# An antibody meets a Clostridium DUF5348 protein

Our target is a DUF5348 domain-containing protein from Clostridium. The site we are looking at is mostly strands and loops, with many acidic side chains and several aromatic ones.

Here is the target: MEKQEFQVGDMIYCIDEDYREFEDIVVSVELERDGTICYTGDNGWDFFKEDIGKEIFRTREERSKFLSRP

And here is the starting antibody Fv: VH: QVQLQQPGAELVKPGASVKLSCKASGYTFTDYFMHWVKQRPGRGLEWIGRIAPQYGGTAYNEKFKSKATLTVDKPSSTAYMALSSLTSADSAVYYCARQGITPRESTLYWGQGTTLTVSS VL: QAVVTQESALTTSPGETVTLTCRSSTGAVTDRNRPNWVQEKPDHLFTGLIGGTSDRAPGVPARFSGSLIGDKAALTITGGQTEDEAIYFCALKFGDLTVFGGGTKLTVL

Here is the predicted structure of the unmutated complex.
Amino acid sequence: MEKQEFQVGDMIYCIDEDYREFEDIVVSVELERDGTICYTGDNGWDFFKEDIGKEIFRTREERSKFLSRP
Amino acid sequence: QVQLQQPGAELVKPGASVKLSCKASGYTFTDYFMHWVKQRPGRGLEWIGRIAPQYGGTAYNEKFKSKATLTVDKPSSTAYMALSSLTSADSAVYYCARQGITPRESTLYWGQGTTLTVSS
Amino acid sequence: QAVVTQESALTTSPGETVTLTCRSSTGAVTDRNRPNWVQEKPDHLFTGLIGGTSDRAPGVPARFSGSLIGDKAALTITGGQTEDEAIYFCALKFGDLTVFGGGTKLTVL
Repeated sequence: MEKQEFQVGDMIYCIDEDYREFEDIVVSVELERDGTICYTGDNGWDFFKEDIGKEIFRTREERSKFLSRP
Repeated sequence: QVQLQQPGAELVKPGASVKLSCKASGYTFTDYFMHWVKQRPGRGLEWIGRIAPQYGGTAYNEKFKSKATLTVDKPSSTAYMALSSLTSADSAVYYCARQGITPRESTLYWGQGTTLTVSS
Repeated sequence: QAVVTQESALTTSPGETVTLTCRSSTGAVTDRNRPNWVQEKPDHLFTGLIGGTSDRAPGVPARFSGSLIGDKAALTITGGQTEDEAIYFCALKFGDLTVFGGGTKLTVL
């Protein structure tokens, strides 16, 4: 069973396709039929564990480190 | 009983702005997304955007980003769409449609639509 | 910008099974596109039928079912009725955006 990484009410730190920063709040956590977990932000974006560390970050600091990579 | 109440018609002049309303009842307003959709005769449906009433998160079709602004008033359970700089191309029926936030409650519940006529 | 494509028109007869399809320009349609099906009847009467690929809205007749077939989302009407004559739209989710197809006019003769 996939580990739940976020819960409803968690603040998330995000980047878009153009690497612009925004914040959102998790509003839904649902177990999919295939055993993966679907997270939904208040802006309507569904995201998954493979998005964490790439487009979705736990803290502003982690997002900043990602954006500062050489 | 779920209801989405929209005014039946609005008549406005070119160059003006209008604020279309969608009053929700019969459910917890903040548990559902609210979509806005444009329909012109023979042109099918165009998705304008979506607003989440809980925290005000929005998403817009790029075509409508400079035309439409989505807001909510939580105390009155009312969603609004403001349309600016109106032209005859904005004449259409505009629907609000509710969608559950969770994947399992993702069907659309539609309002009756507002017919907007932009005419001299 | 993603384009969602549906058959322009289909004809069926009462009691027959008909399948409407919904194709994405970006690739195969999956559950993550959250395929959604909506029925439009005369005088702008819109009824949500299916969401999340296959989840039927409350009160929608069981003859309506949703699925993924090959690279497309599909709406199947099993044993179609004369009142099923309508325009059917699909919508697909791409990230935080929703895109409607052009709609399929279903005629029941």

Every structure and outcome I describe is computed, and none comes from an experiment. Numbering is sequential along each chain. H: and L: mark the antibody's heavy and light chains, and residues without a prefix belong to the target.

At the start, the heavy chain lies over Ile25, Val27, Glu30 and the turn around Asp42, while the light chain meets Trp45, Asp46 and Phe48. Each round makes substitutions in the best design so far.

## Around the Asp42 turn and Trp45

We begin with H:Gly57Ser/H:Ala59Leu, which I'd call a loser for predicted binding, by a wide margin. In the starting design, the backbone of H:Gly57 hydrogen-bonds to Asp42, and H:Ala59 just grazes Asn43. The variant cannot be placed reliably on the target. Larger side chains may not fit beside this turn, though we cannot blame either substitution alone. We keep the starting design.

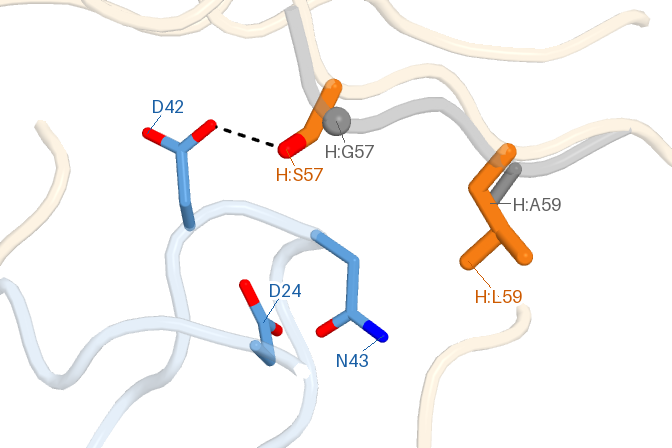
H:Gly57Ser/H:Ala59Leu near Asp24, Asp42 and Asn43, with old side chains in gray, new ones in orange and target residues in blue. In every panel, a dashed line is a polar contact in that particular model; the text goes by what most predictions agree on, which may be fewer bonds.

Round two sets L:Gly95Arg against the starting design, and the prediction comes out better. Glycine only brushes Gly44 and Trp45. Arginine rests against Trp45 and forms a salt bridge with Glu55. It probably suits this spot because its long side chain can lie along an aromatic ring while delivering a positive charge to an acid. We carry it forward.

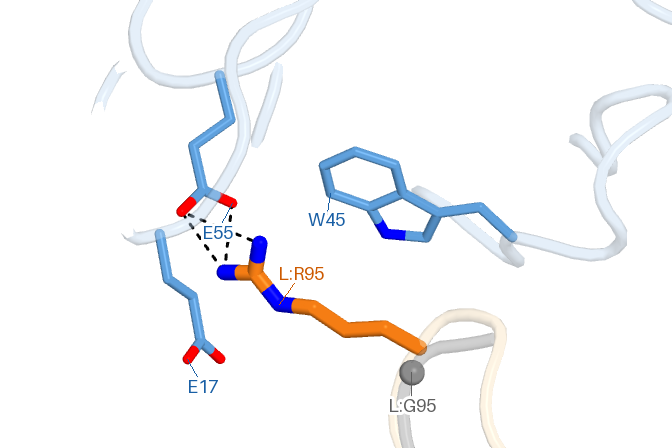
L:Gly95Arg with Glu17, Trp45 and Glu55.

With H:Phe33Pro, predicted affinity holds about level. The phenylalanine sits against Gly44, whereas proline makes no lasting contact. Elsewhere, H:Gly56 loses its hydrogen bond to Asp42, H:Arg50 gains one to that residue's backbone, and L:Asp96 reaches Gly44. These exchanges may cancel out. We stay with phenylalanine.

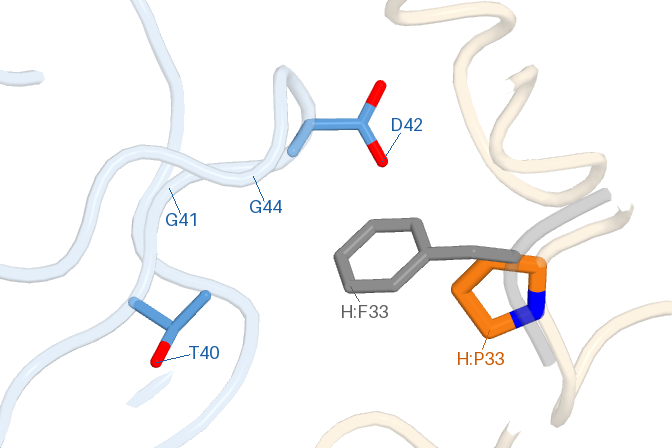
H:Phe33Pro beside Thr40, Gly41, Asp42 and Gly44.

The H:Ala52Lys variant is predicted to bind far less readily than the best design so far. Alanine nestles against Asp42. Lysine touches both Asp42 and Val27 but forms no salt bridge. Contacts are even gained elsewhere, so they don't explain the drop. My guess is that a long, charged side chain is costly to accommodate here. Alanine stays.

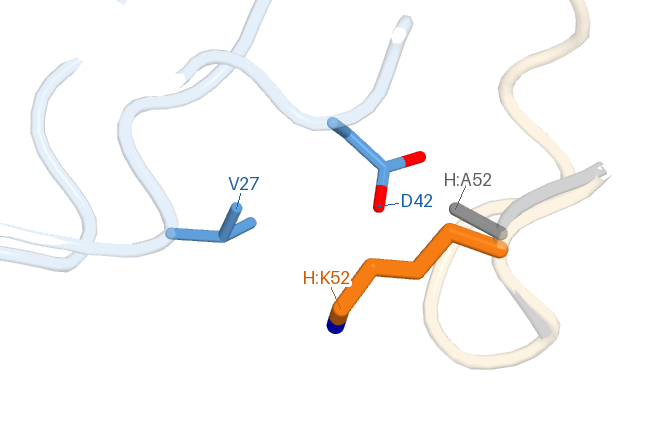
H:Ala52Lys next to Val27 and Asp42.

## The Glu30 patch and Phe48

In round five, I'd call H:Phe33Asp/H:Thr102Phe/H:Pro103Glu a heavy loss for modelled binding. Beforehand, H:Phe33 contacts Gly44, H:Thr102 skims Ser28 and Glu30, and H:Pro103 leans on Glu30. Afterward, there is no dependable bound structure. Adding acids opposite an acidic surface plausibly causes repulsion, although the bulky new phenylalanine could also matter. We discard the set.

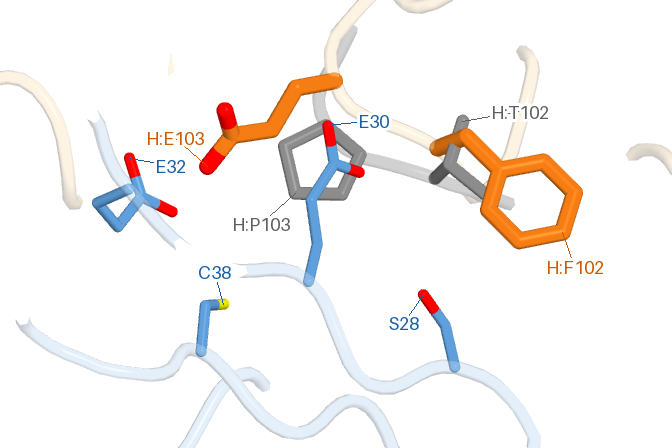
H:Thr102Phe/H:Pro103Glu, laid onto the earlier design's pose, near Ser28, Glu30, Glu32 and Cys38.

Compare L:Arg32Gly with the best design so far, and the computed result is far worse. The arginine lies against Phe48 and pairs with Glu50, and glycine keeps neither contact. Because this substitution comes alone, it points directly to the value of that side chain, though it cannot separate packing from charge or from added loop flexibility. We retain arginine.

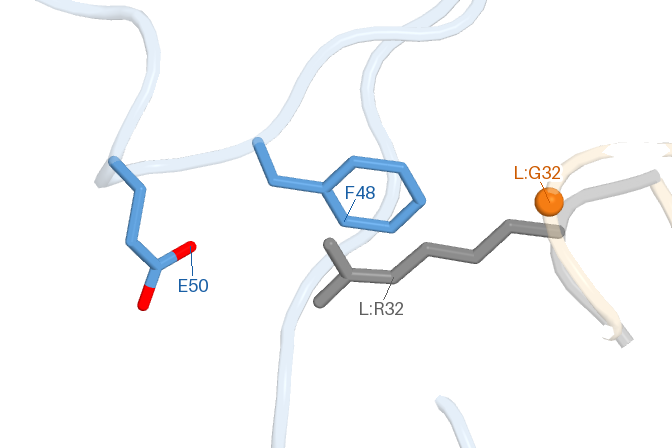
L:Arg32Gly opposite Phe48 and Glu50.

As a result of H:Gln54Arg/L:Arg32Val/L:Arg95Trp, predicted affinity falls sharply. H:Gln54 hardly reaches Asp42, and its replacement only grazes Asp42 and Val27. L:Val32 still touches Phe48, and L:Trp95 still touches Trp45, but the salt bridges to Glu50 and Glu55 are gone. That suggests hydrophobic contact alone cannot stand in for these arginines, with the caution that the substitutions come together. None is kept.

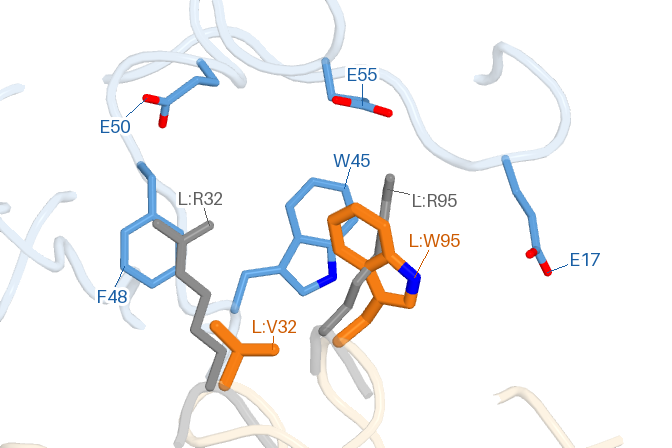
L:Arg32Val/L:Arg95Trp among Glu17, Trp45, Phe48, Glu50 and Glu55.

## Asn43 and the neighbouring strands

In round eight, the H:Arg50Lys variant is expected to bind about as readily as the best design so far. Arginine hydrogen-bonds to the backbone of Asn43, while lysine settles against Gly44 instead. That hydrogen bond seems dispensable, at least when a long, positive side chain remains. With nothing gained, we keep arginine.

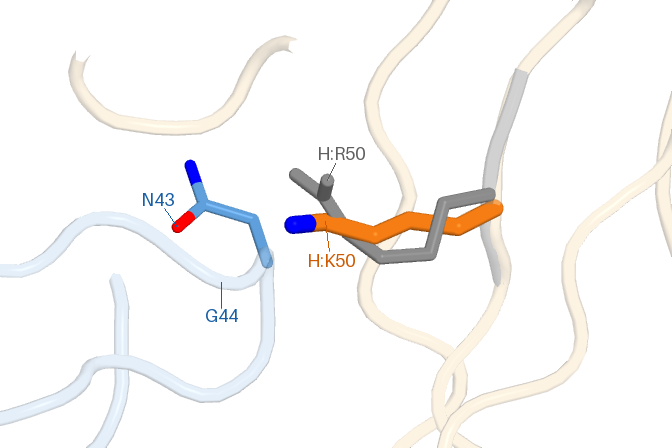
H:Arg50Lys alongside Asn43 and Gly44.

Next is H:Gly100Gln/L:Thr30Arg/L:Asp96Tyr, and I'd call it a winner for predicted binding. The first two positions have no steady contact with the target before or after. L:Asp96 touches Trp45, and tyrosine extends that contact to Phe22 and Asn43. Meanwhile, L:Arg32 gains a salt bridge with Asp51 and L:Arg95 reaches Glu17, while H:Gly56 loses its bond to Asp42 and H:Ile101 eases off Val27.

Trading an acid for a ring beside two target aromatics is an appealing explanation, but this round doesn't isolate it. All three substitutions go forward.

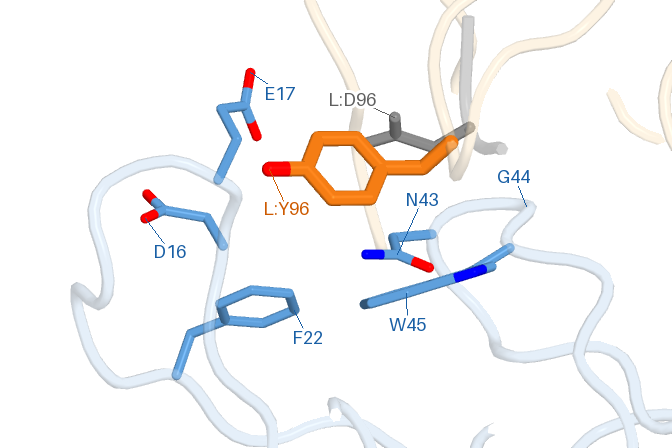
L:Asp96Tyr with Phe22, Asn43, Trp45 and nearby target residues.

Round ten puts H:Ala52Asn/H:Pro103Val against the best design so far, and modelled binding is better. Asparagine keeps alanine's contact with Asp42 and adds a hydrogen bond, so a compact amide may fit where lysine did not. Valine, like proline, touches Glu30 and Cys38, but its backbone also hydrogen-bonds to Glu30. Remember that proline has no backbone NH to donate. Either new bond could contribute, and we adopt both substitutions.

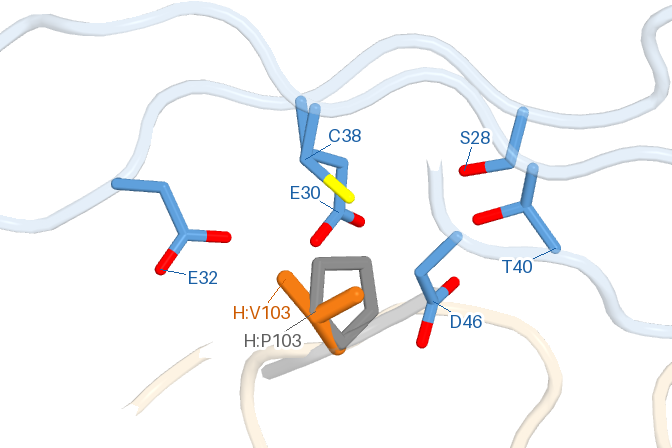
H:Pro103Val with Glu30, Cys38 and surrounding target residues.

## The Asp46 strand and the Ile25 patch

Following L:Arg32Ala/L:Arg34Leu, computed affinity drops steeply. Alanine preserves the contact with Phe48 but gives up the salt bridge to Asp51. L:Arg34 pairs with both Glu32 and Asp46, whereas leucine scarcely reaches Asp46. The backbone bond from H:Val103 to Glu30 and the contact between L:Tyr96 and Phe22 also disappear. Lost charge pairing is the likely cause, and both arginines stay.

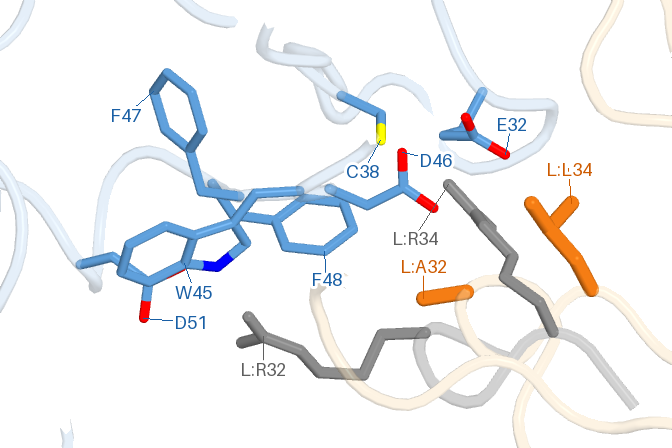
L:Arg32Ala/L:Arg34Leu facing Glu32, Asp46, Phe48 and Asp51.

The H:Tyr55Trp variant is predicted to bind roughly as well as the best design so far. Tyrosine covers Ile25, Val27 and Asp42. Tryptophan keeps the latter two but misses Ile25, and H:Val103 stops packing against Glu30. Either aromatic appears to serve, with no benefit from the larger ring, so we continue with tyrosine.

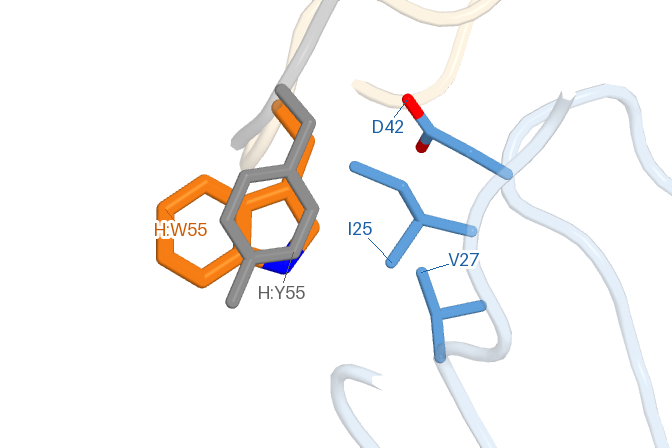
H:Tyr55Trp over Ile25, Val27 and Asp42.

## The light chain's third loop and Trp45

In round thirteen, I'd call H:Ile101Val/L:Lys93Leu/L:Arg95Tyr a large loss for predicted binding. H:Ile101 only skims Val27, Ser28 and Thr40, and valine only skims Asp42. L:Lys93 hydrogen-bonds to the Gly44 backbone and pairs with Asp46, while leucine simply rests on Gly44 and Trp45. L:Tyr95 keeps arginine's neighbours, adds Asp16 and Phe22, and hydrogen-bonds to Glu55 and the Glu17 backbone, but the Glu55 salt bridge is lost.

The antibody also shifts on the target: H:Phe33 moves from Thr40 and Gly44 to Asp42, and H:Gly57 loses its bond to Asp42. The new contacts apparently cannot make up for the lost salt bridges and altered fit. We leave this set behind.

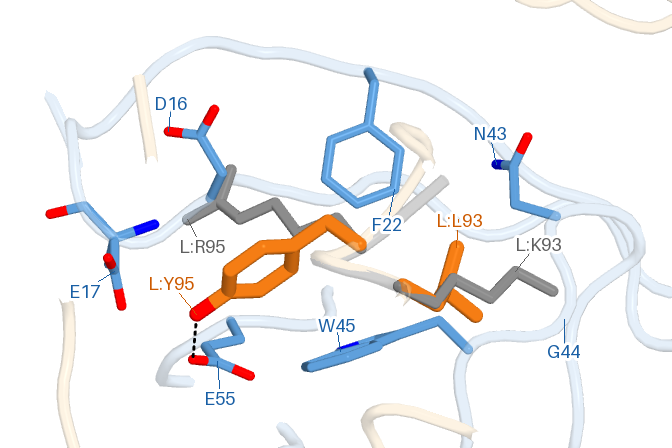
L:Lys93Leu/L:Arg95Tyr near Glu17, Phe22, Gly44, Trp45 and Glu55, with the old binder laid onto the new pose.

Set H:Tyr55Glu/H:Thr102Arg/L:Arg95Ala beside the best design so far, and the prediction is far worse. Glutamate loses tyrosine's hold on Ile25 and Val27 and puts a negative charge against Asp42. H:Thr102 hydrogen-bonds to Glu30, but arginine merely brushes Glu30 and Ser28, despite its complementary charge. L:Ala95 keeps Trp45 and gains a backbone hydrogen bond with Asp46, yet lets go of Glu17 and Glu55. Any of these could hurt, and we keep none.

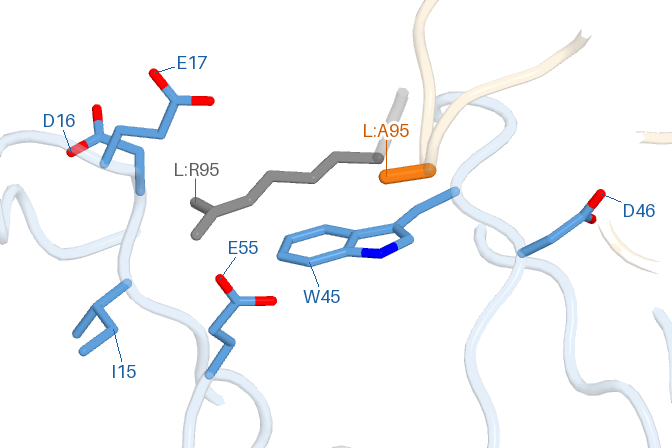
L:Arg95Ala with Glu17, Trp45, Asp46 and Glu55.

As a result of H:Val103Pro/L:Arg95Lys/L:Tyr96Asp, expected affinity decreases. Proline still touches Glu30 and Cys38 but forfeits the backbone hydrogen bond. Aspartate keeps Trp45 and loses Phe22 and Asn43. Lysine retains Trp45 and the Glu55 salt bridge, and adds a bridge to Glu17. Elsewhere, H:Tyr55 and H:Gly56 gain backbone bonds to Asp42, while L:Arg32 parts from Asp51. Since lysine does much of arginine's job, I suspect the two reversions, though neither is tested alone. The best design so far stands.

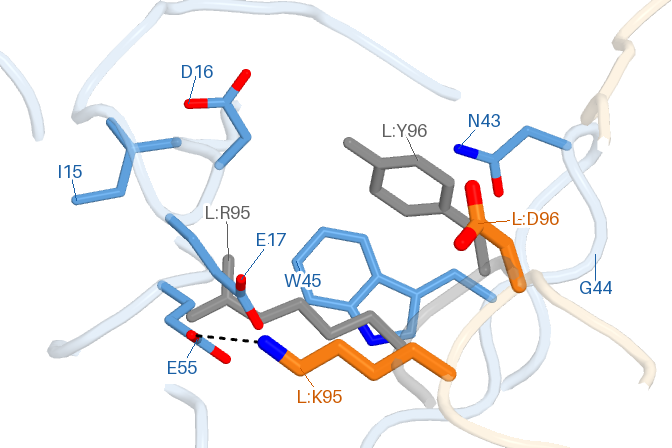
L:Arg95Lys/L:Tyr96Asp around Glu17, Asn43, Trp45 and Glu55.

## The whole interface

The overall best is the design from round ten, which is predicted to bind far better than the start, with a confidently modelled interface. It carries H:Ala52Asn/H:Gly100Gln/H:Pro103Val and L:Thr30Arg/L:Gly95Arg/L:Asp96Tyr.

Here is its sequence: VH: QVQLQQPGAELVKPGASVKLSCKASGYTFTDYFMHWVKQRPGRGLEWIGRINPQYGGTAYNEKFKSKATLTVDKPSSTAYMALSSLTSADSAVYYCARQQITVRESTLYWGQGTTLTVSS VL: QAVVTQESALTTSPGETVTLTCRSSTGAVRDRNRPNWVQEKPDHLFTGLIGGTSDRAPGVPARFSGSLIGDKAALTITGGQTEDEAIYFCALKFRYLTVFGGGTKLTVL

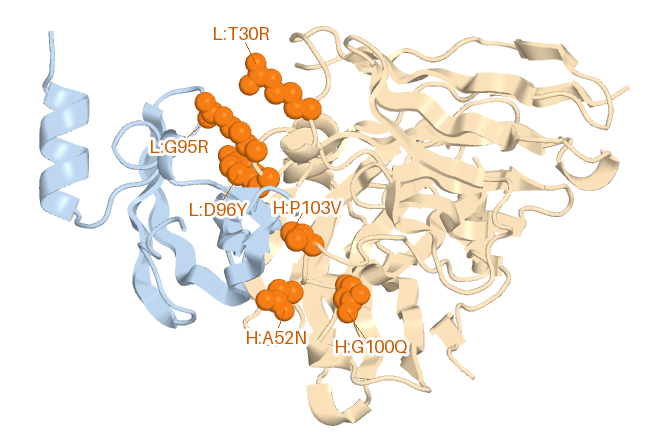
The final complex, with the target in pale blue, the binder in pale orange and side chains that differ from the start as orange spheres.

So what does this target want? On the light chain, the predictions favor long, positive side chains that reach particular acids: L:Arg32 for Asp51 or Glu50, L:Arg34 for Glu32 and Asp46, L:Lys93 for Asp46, and L:Arg95 for Glu55. L:Arg32 and L:Arg95 also lie against Phe48 and Trp45, respectively, and an aromatic such as L:Tyr96 appears to suit Phe22 and Trp45.

On the heavy chain, they favor compact hydrogen-bonding partners: H:Asn52 and the H:Gly57 backbone at Asp42, and H:Thr102 and the H:Val103 backbone at Glu30. They also favor keeping an aromatic such as H:Tyr55 over Val27. Much of this evidence comes from grouped substitutions. H:Phe33 and H:Arg50 each tolerate at least one alternative.

The predictions argue against trading the light chain's salt bridges for neutral side chains, adding acids opposite this acidic surface, or crowding the Asp42 turn. Nor does simply adding positive charge seem enough: the side chain has to fit and reach its partner.